# Nanobody substitutions against a bacterial DUF4019 domain-containing protein

Target sequence: MLIAGMFVLAGCSAGKDLPLAEQGVTDFHKKLDAGQFDALYAAAGDDLKRSATAATWDQLLAAVHRKLGAFKSGSSAGWNDNFTPSGHFLYLNYASDYERGKAQENFAFRITGGKALLVGYHVNSDALILN

Starting nanobody, numbered sequentially along the chain: QVQLQESGGGLVQPGGSLRLSCAASGLTSRIQNYGWFRQAPGKEREFVAMILLLIDSTDYADSVKGRFTISRDNGKNTVYLQMDSLKPEDTAVYYCAATKRVVAVGRIPGNYESWGQGTQVTVSS

Computed backbone of the complex, before any changes:
């Protein structure tokens, strides 16, 4: 059945890829707190490396870490699974609590070969403006 | 809500220069990234340049690197694109874009929440 094939494809993507990406978010927050920005860059997908240098990435995350303080907790606020001609991308949205304020964080992962590679990071927080 | 207004487009000879301006109004104190994009007839909108205000970092498409410079006026909520050594391939409508998010990878149009209406740049001999 054509409908059964489409259901299996959608279920497989949500069932396997989302936990990989969520573990990527957990790893991101641990390394951000530890100041291990170079490790995040090294493990990132090529999309991110082509768009930002390691030095710019370090400066960005150092500023985020300084202004927000330590990560405390976060909860998923939704996700979007996107198949495009350029690749398979999974976007995760988090409502996060940091030492110095709340943040909305958006993560983009390229899904390839059973891996979720970080290819984008966005953050919005009043703490980034007020400090 | 942020409103963006481009200006400074026009007709110029190859090798010439233009300076585009993007004036932001509204809730501008929350803007974290500005981008310039362009769209030539029959082509997709493409990235030109970006500035991330949090760390005053800039990024450029390879096709314009060394010829174009993005900058800002801290006192006027205005972002500029200085375009030097212009080529016919630079002919396009140029769009200013802005977002309140800190965007580590600012090359994708979908990363930007606000857009101007565009200004035409024509480079012809």
């Amino acid at each position: 059945m054509l409908i059964a094939g489409m259901f299996v494809l959608a279920g497989c993507s949500a069932g396997k890829d989302l936990p990989l990406a969520e573990q990527g978010v957990t790893d991101f927050h641990k390394k951000l707190d530890a100041g291990q920005f170079d490790a995040l860059y090294a493990a990132a997908g090529d999309d991110l490396k082509r768009s930002a240098t390691a030095a710019t990435w370090d400066q960005l995350l150092a500023a985020v870490h300084r202004k927000l303080g330590a990560f405390k907790s976060g909860s998923s606020a939704g996700w979007n699974d996107n198949f495009t001609p350029s690749g398979h991308f999974l976007y995760l949205n988090y409502a996060s609590d940091y030492e110095r304020g709340k943040a909305q964080e958006n993560f983009a992962f390229r899904i390839t070969g059973g891996k979720a590679l970080l290819v984008g990071y966005h953050v919005n927080s009043d703490a980034l403006i007020l400090n | 809500q942020v409103q963006l207004q481009e200006s400074g487009g026009g007709l110029v000879q190859p090798g010439g220069s233009l300076r585009l301006s993007c004036a932001a109004s509204g809730l501008t104190s929350r803007i974290q990234n500005y981008g310039w994009f362009r769209q030539a007839p029959g082509k997709e909108r493409e990235f030109v340049a970006m500035i991330l205000l949090l760390i005053d970092s800039t990024d450029y498409a390879d096709s314009v690197k060394g010829r174009f410079t993005i900058s800002r006026d801290n006192g006027k909520n205005t972002v500029y694109l200085q375009m030097d050594s212009l080529k016919p391939e630079d002919t396009a409508v140029y769009y200013c874009a802005a977002t309140k998010r800190v965007v580590a990878v600012g090359r994708i149009p979908g990363n930007y929440e606000s857009w101007g209406q565009g200004t035409q740049v024509t480079v012809s001999s």

Every structure and binding outcome here comes from computation rather than experiment.

## Arg30Ser and Gln32Asn

In the binder's CDR1 loop, Arg30 forms a salt bridge with target Asp126 and rests against Ile129, while Gln32 grazes target Leu128 and Ile129. What is the predicted effect of Arg30Ser with Gln32Asn on binding?

Negative, so the starting design remains the current lead. The candidate cannot be placed reliably on the target. Losing the salt bridge is a plausible cause, though Gln32Asn may contribute.

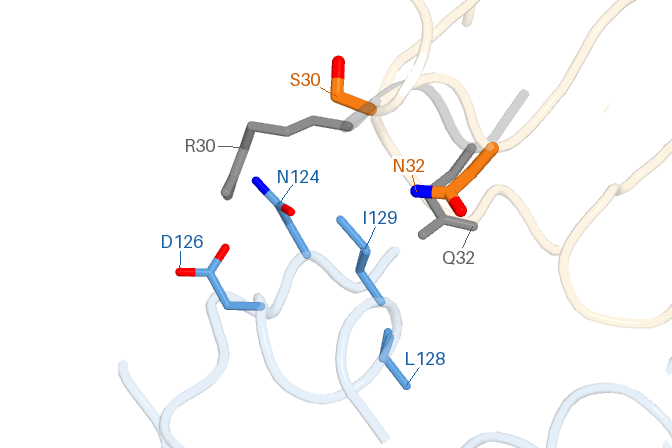
Arg30Ser and Gln32Asn near target Asp126, Leu128 and Ile129, with old side chains gray, new ones orange and target residues blue. Dashes in these pictures mark polar contacts in a single prediction; the text follows the consensus of the predictions, so the two can differ.

## Ser57Phe

Ser57, in CDR2, brushes target Thr56. Is a gain, a loss or no change expected from Ser57Phe?

A predicted loss. The binding arrangement becomes uncertain, perhaps because this edge of the interface cannot accommodate a bulky ring.

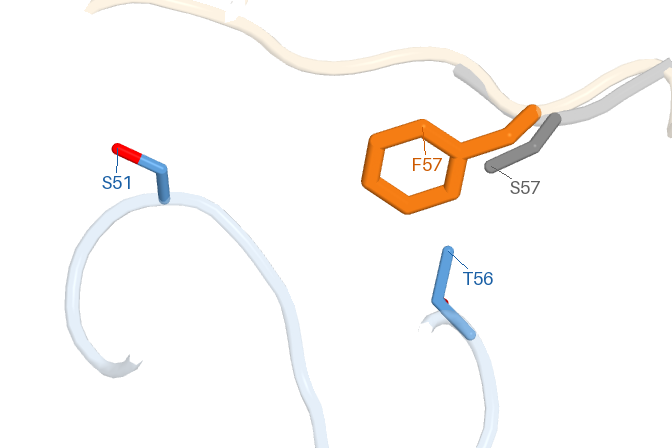
Ser57Phe beside target Ser51 and Thr56.

## Leu54Val and Ile55Gln

In CDR2, Leu54 lies against target Ala63 and Lys67, and Ile55 against target Gln59 and Leu60. Would a candidate with Leu54Val and Ile55Gln bind less well than the current lead?

Yes, far less well in the prediction. No dependable complex emerges. Shortening one side chain and making its neighbor polar probably strips hydrophobic cover from the target helix.

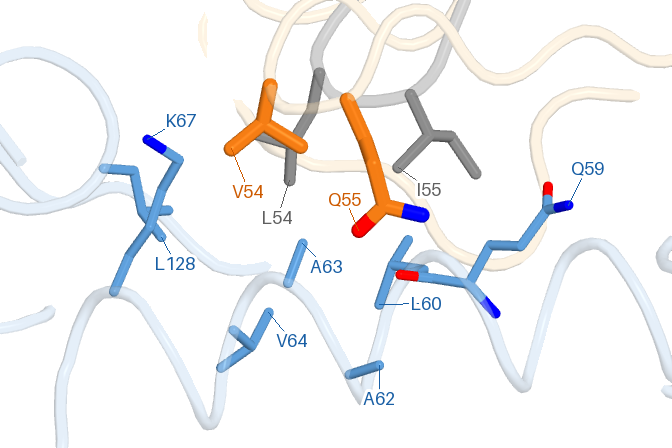
Leu54Val and Ile55Gln facing target Gln59, Leu60, Ala63 and Lys67.

## Asp59Thr and Val103Pro

The binder's Asp59, in CDR2, just reaches target Ser51, and Val103, in CDR3, leans on target His122. What happens to binding with Asp59Thr and Val103Pro?

It is predicted to stay about level, and neither substitution is kept. Thr59 makes no lasting contact, while Pro103 still meets target His122, suggesting that its ring can stand in for valine.

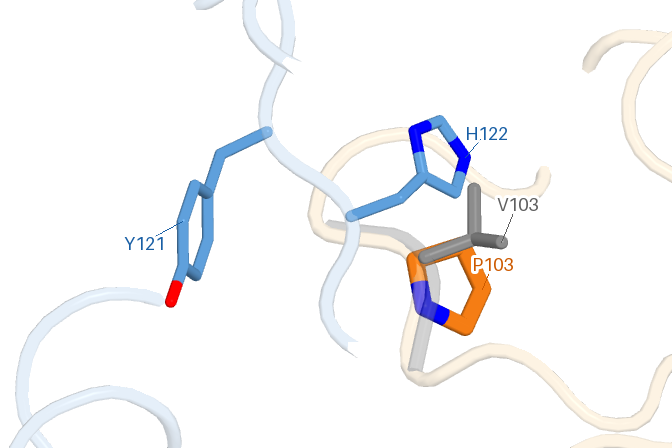
Val103Pro beside target Tyr121 and His122.

## Val103Ile and Val105Ala

In CDR3, Val103 contacts target His122, and Val105 sits against target Leu48 and Ser51. Does Val103Ile with Val105Ala count as a gain, a loss or neutral?

Neutral for predicted binding, so the current lead stands. Ile103 keeps the histidine contact, whereas Ala105 only skims target Ser51. The lost packing seems to matter little, unless isoleucine compensates.

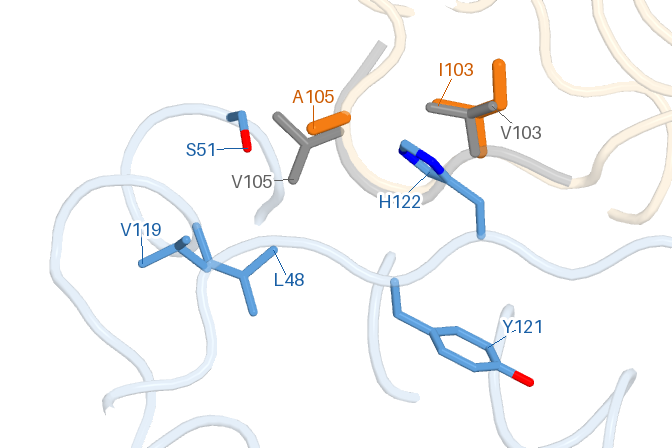
Val103Ile and Val105Ala near target Leu48, Ser51 and His122.

## Ile55Met and Ala104Ser

Binder Ile55 covers target Gln59 and Leu60. Ala104, in CDR3, nestles against target Trp57 and shares a backbone hydrogen bond with target Tyr121. How do Ile55Met and Ala104Ser affect predicted binding?

Negative. The candidate's placement is uncertain. Flexible methionine may fit the helix less snugly, or serine's hydroxyl may be poorly suited beside the tryptophan.

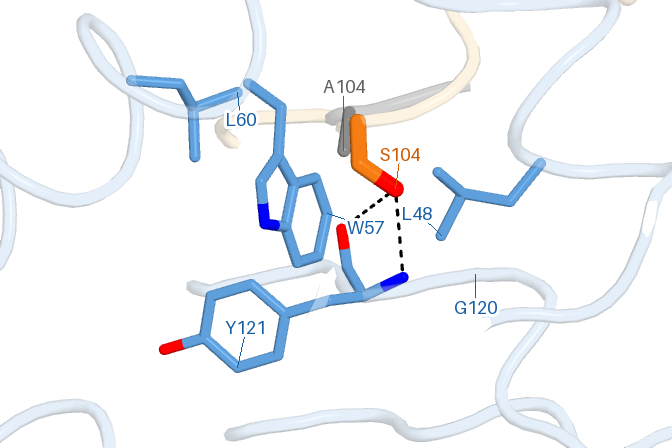
Ala104Ser among target Leu48, Trp57 and Tyr121.

## Ser29Thr and Val103Ile

Ser29, in CDR1, lightly contacts target Ile129, and binder Val103 rests on target His122. Gain, loss or no change from Ser29Thr with Val103Ile?

No appreciable change is predicted, and neither is kept. Both contacts persist much as before, so the extra carbon at each position apparently adds little.

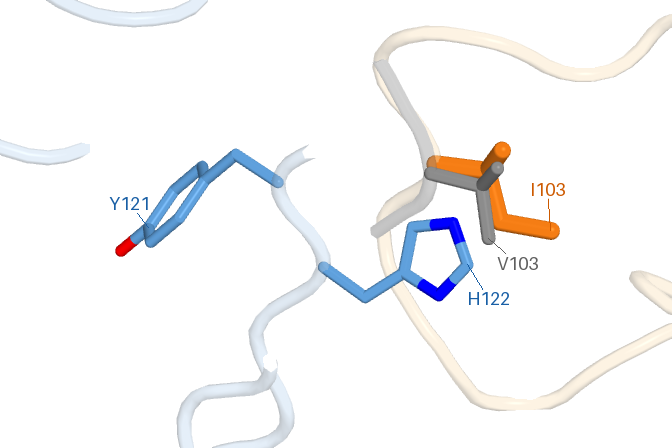
Val103Ile next to target Tyr121 and His122.

## Leu52Arg and Val103Gly

Leu52, in CDR2, presses against target Leu60, and binder Val103 against target His122. Would Leu52Arg with Val103Gly weaken binding relative to the current lead?

No, predicted binding is far better, and this candidate becomes the current lead. Arg52 lies against target Thr56, while Gly103 only grazes target Leu60, Tyr121 and His122. Arginine's long, charged side chain may suit the polar surface around the threonine, and glycine may let CDR3 settle differently. Neither substitution can be credited alone.

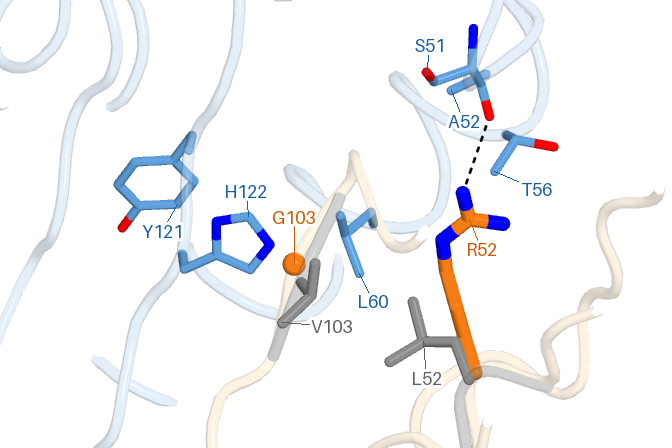
Leu52Arg and Val103Gly with target Thr56, Leu60, Tyr121 and His122.

## Asn33Glu and Gly103Val

Asn33, in CDR1, has no persistent target contact, and binder Gly103 skims target Leu60, Tyr121 and His122. What happens to binding with Asn33Glu and Gly103Val?

It is predicted to deteriorate. Glu33 finds no steady partner, and Val103 again leans on target His122. Binder Arg52, Ala104 and Val105 gain packing with target Leu60, Tyr121 and Val119, respectively, but Val105's backbone loses a hydrogen bond to target His122. Glycine may be what permits that bond, although the new negative charge could also explain the loss.

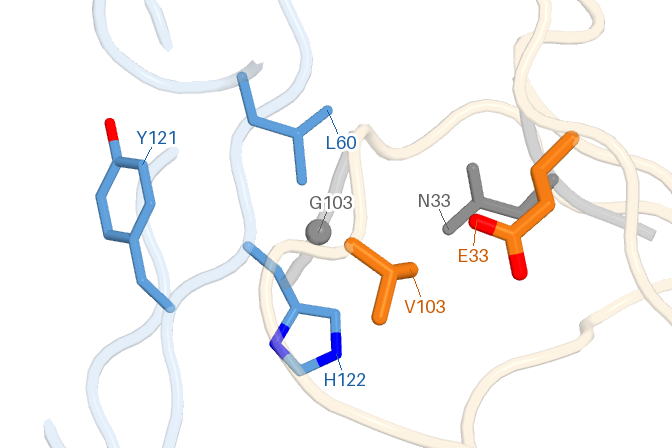
Asn33Glu and Gly103Val, shown with target Leu60, Tyr121 and His122.

## Val105His

Binder Val105 contacts target Ser51, and its backbone hydrogen-bonds to target His122. Is Val105His a gain, a loss or neutral?

A loss in modelled binding. His105 still meets the serine, but the hydrogen bond disappears, possibly because the larger, more polar ring shifts the loop.

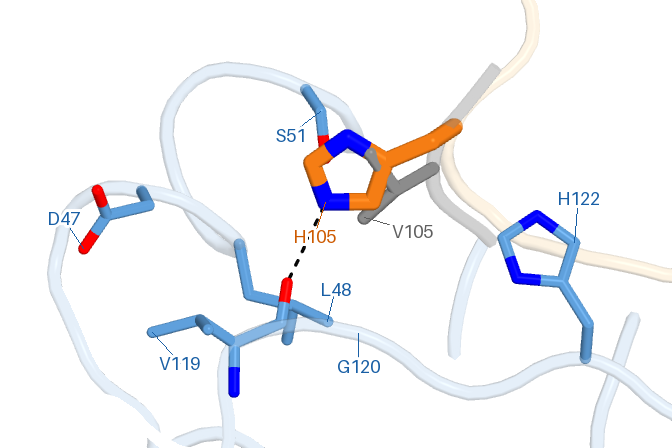
Val105His near target Leu48, Ser51 and His122.

## Ile108Leu

Ile108, in CDR3, makes no sustained contact with the target. What is the predicted effect of Ile108Leu on binding?

Positive, and Leu108 joins the current lead. It makes no sustained contact either, so the contacts do not explain the improvement.

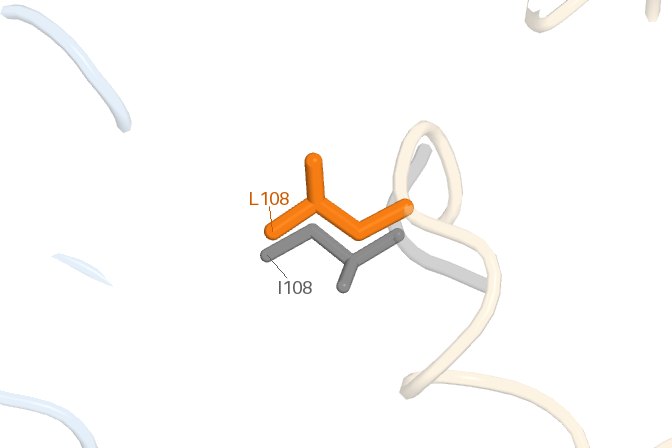
Ile108Leu, with no target residue close enough to draw.

## Leu54Asn

Binder Leu54 rests against target Ala63 and Lys67. Gain, loss or no change from Leu54Asn?

A large predicted loss, with no reliable placement on the target. Asparagine is close to leucine in size but polar, so alanine and the lysine's carbon stem probably need a hydrophobic partner. The earlier loss involving valine hints that reach matters too.

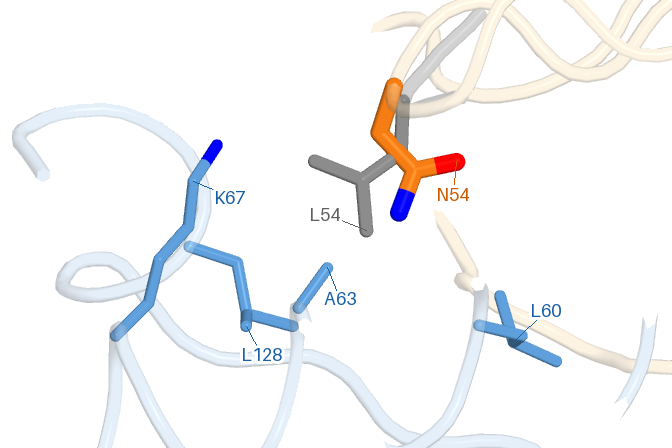
Leu54Asn facing target Ala63 and Lys67.

## Val102Tyr

Val102, in CDR3, sits among target Leu60, Val123 and Leu128, its backbone hydrogen-bonded to that of Val123. Would the Val102Tyr candidate bind less well than the current lead?

Yes, it is predicted to bind far less well. Tyr102 keeps those contacts and reaches target Val64, and binder Ala104 regains its backbone bond with target Tyr121. However, binder Arg52 leaves target Thr56, and binder Arg101 loses a hydrogen bond to target Asn106. The large ring may fit only by displacing other parts of the interface.

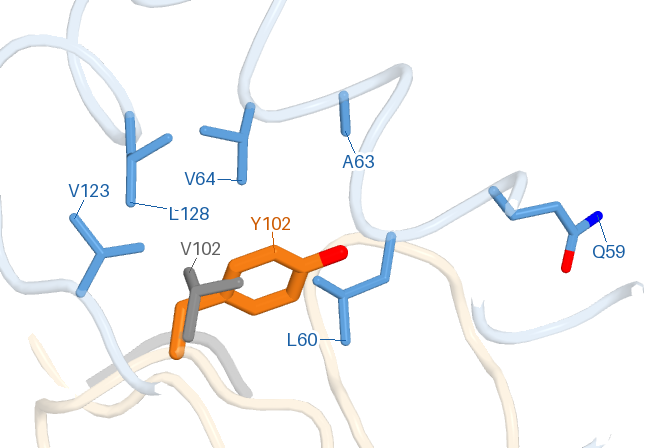
Val102Tyr among target Leu60, Val64, Val123 and Leu128.

## Lys100Arg

Lys100, in CDR3, brushes target Val123 and Asn124. What happens to binding with Lys100Arg?

It is expected to stay about level, and lysine remains. Arg100 makes the same faint contacts with the same charge, which probably explains the tolerance.

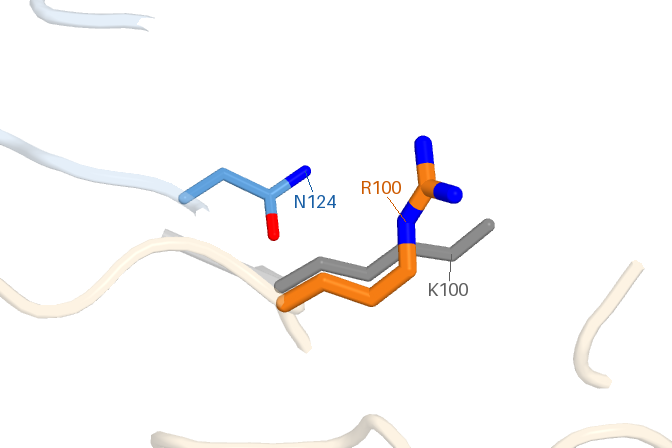
Lys100Arg beside target Asn124.

## Arg30Ser and Ala104Ser

Binder Arg30 pairs with target Asp126 and lies on Ile129, while binder Ala104 meets target Trp57. Is Arg30Ser with Ala104Ser a gain, a loss or neutral?

A predicted loss. Ser30 lacks the salt bridge and only grazes the isoleucine. Ser104 retains the tryptophan contact and hydrogen-bonds to the backbone of target Tyr121 through both backbone and side chain. Binder Val105 shifts its packing from target Ser51 to His122, and binder Arg52 leaves target Thr56. The new bonds apparently cannot offset these losses, though neither substitution is tested alone.

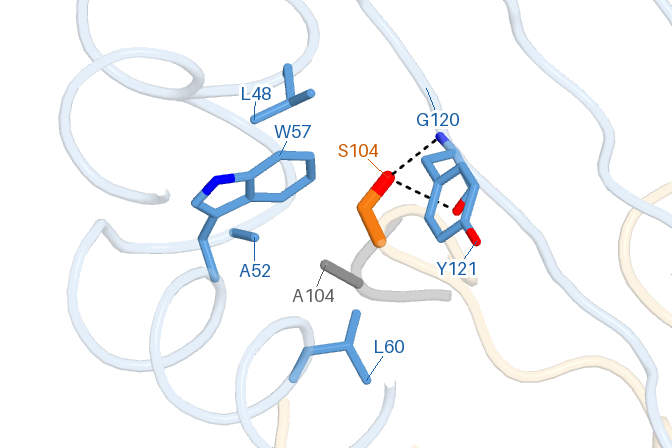
Ala104Ser near target Trp57 and Tyr121.

## The best design and what the target favors

The best design carries Leu52Arg, Val103Gly and Ile108Leu. It is predicted to bind far better than the start, with a confidently modelled interface.

Final sequence: QVQLQESGGGLVQPGGSLRLSCAASGLTSRIQNYGWFRQAPGKEREFVAMIRLLIDSTDYADSVKGRFTISRDNGKNTVYLQMDSLKPEDTAVYYCAATKRVGAVGRLPGNYESWGQGTQVTVSS

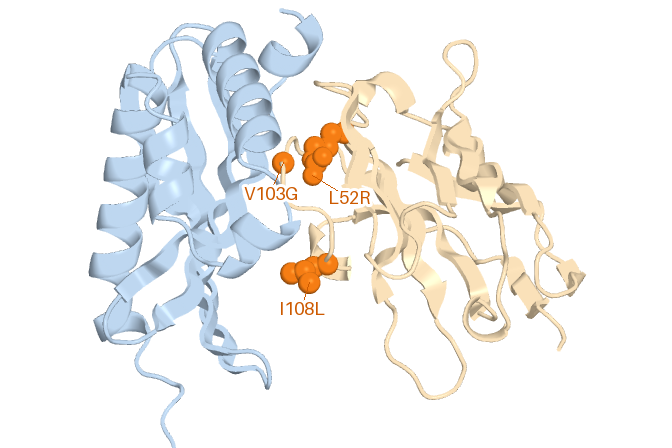
The whole final complex, with the target pale blue, the binder pale orange and side chains that differ from the start as orange spheres.

The predictions favor an aliphatic center: binder Leu54 and Ile55 along the target helix from Gln59 to Lys67, and compact Val102 against target Leu60, Val123 and Leu128, with backbone pairing to Val123. Small, nonpolar Ala104 suits target Trp57, and binder Val105 covers target Leu48 and Ser51 while its backbone bonds to His122.

Around this center, they favor binder arginines with polar partners: Arg30 with target Asp126, Arg101 with target Asn106, and Arg52 with target Thr56 and the backbone of Ser51. In the binder, Arg52 is favored together with flexible Gly103, and leucine is preferred at 108 for reasons the contacts leave open.

The predictions argue against polar asparagine at binder position 54, bulky rings at 57, 102 and 105, and probably removing the Arg30 salt bridge. Added contacts are not favored when they come at the cost of established ones.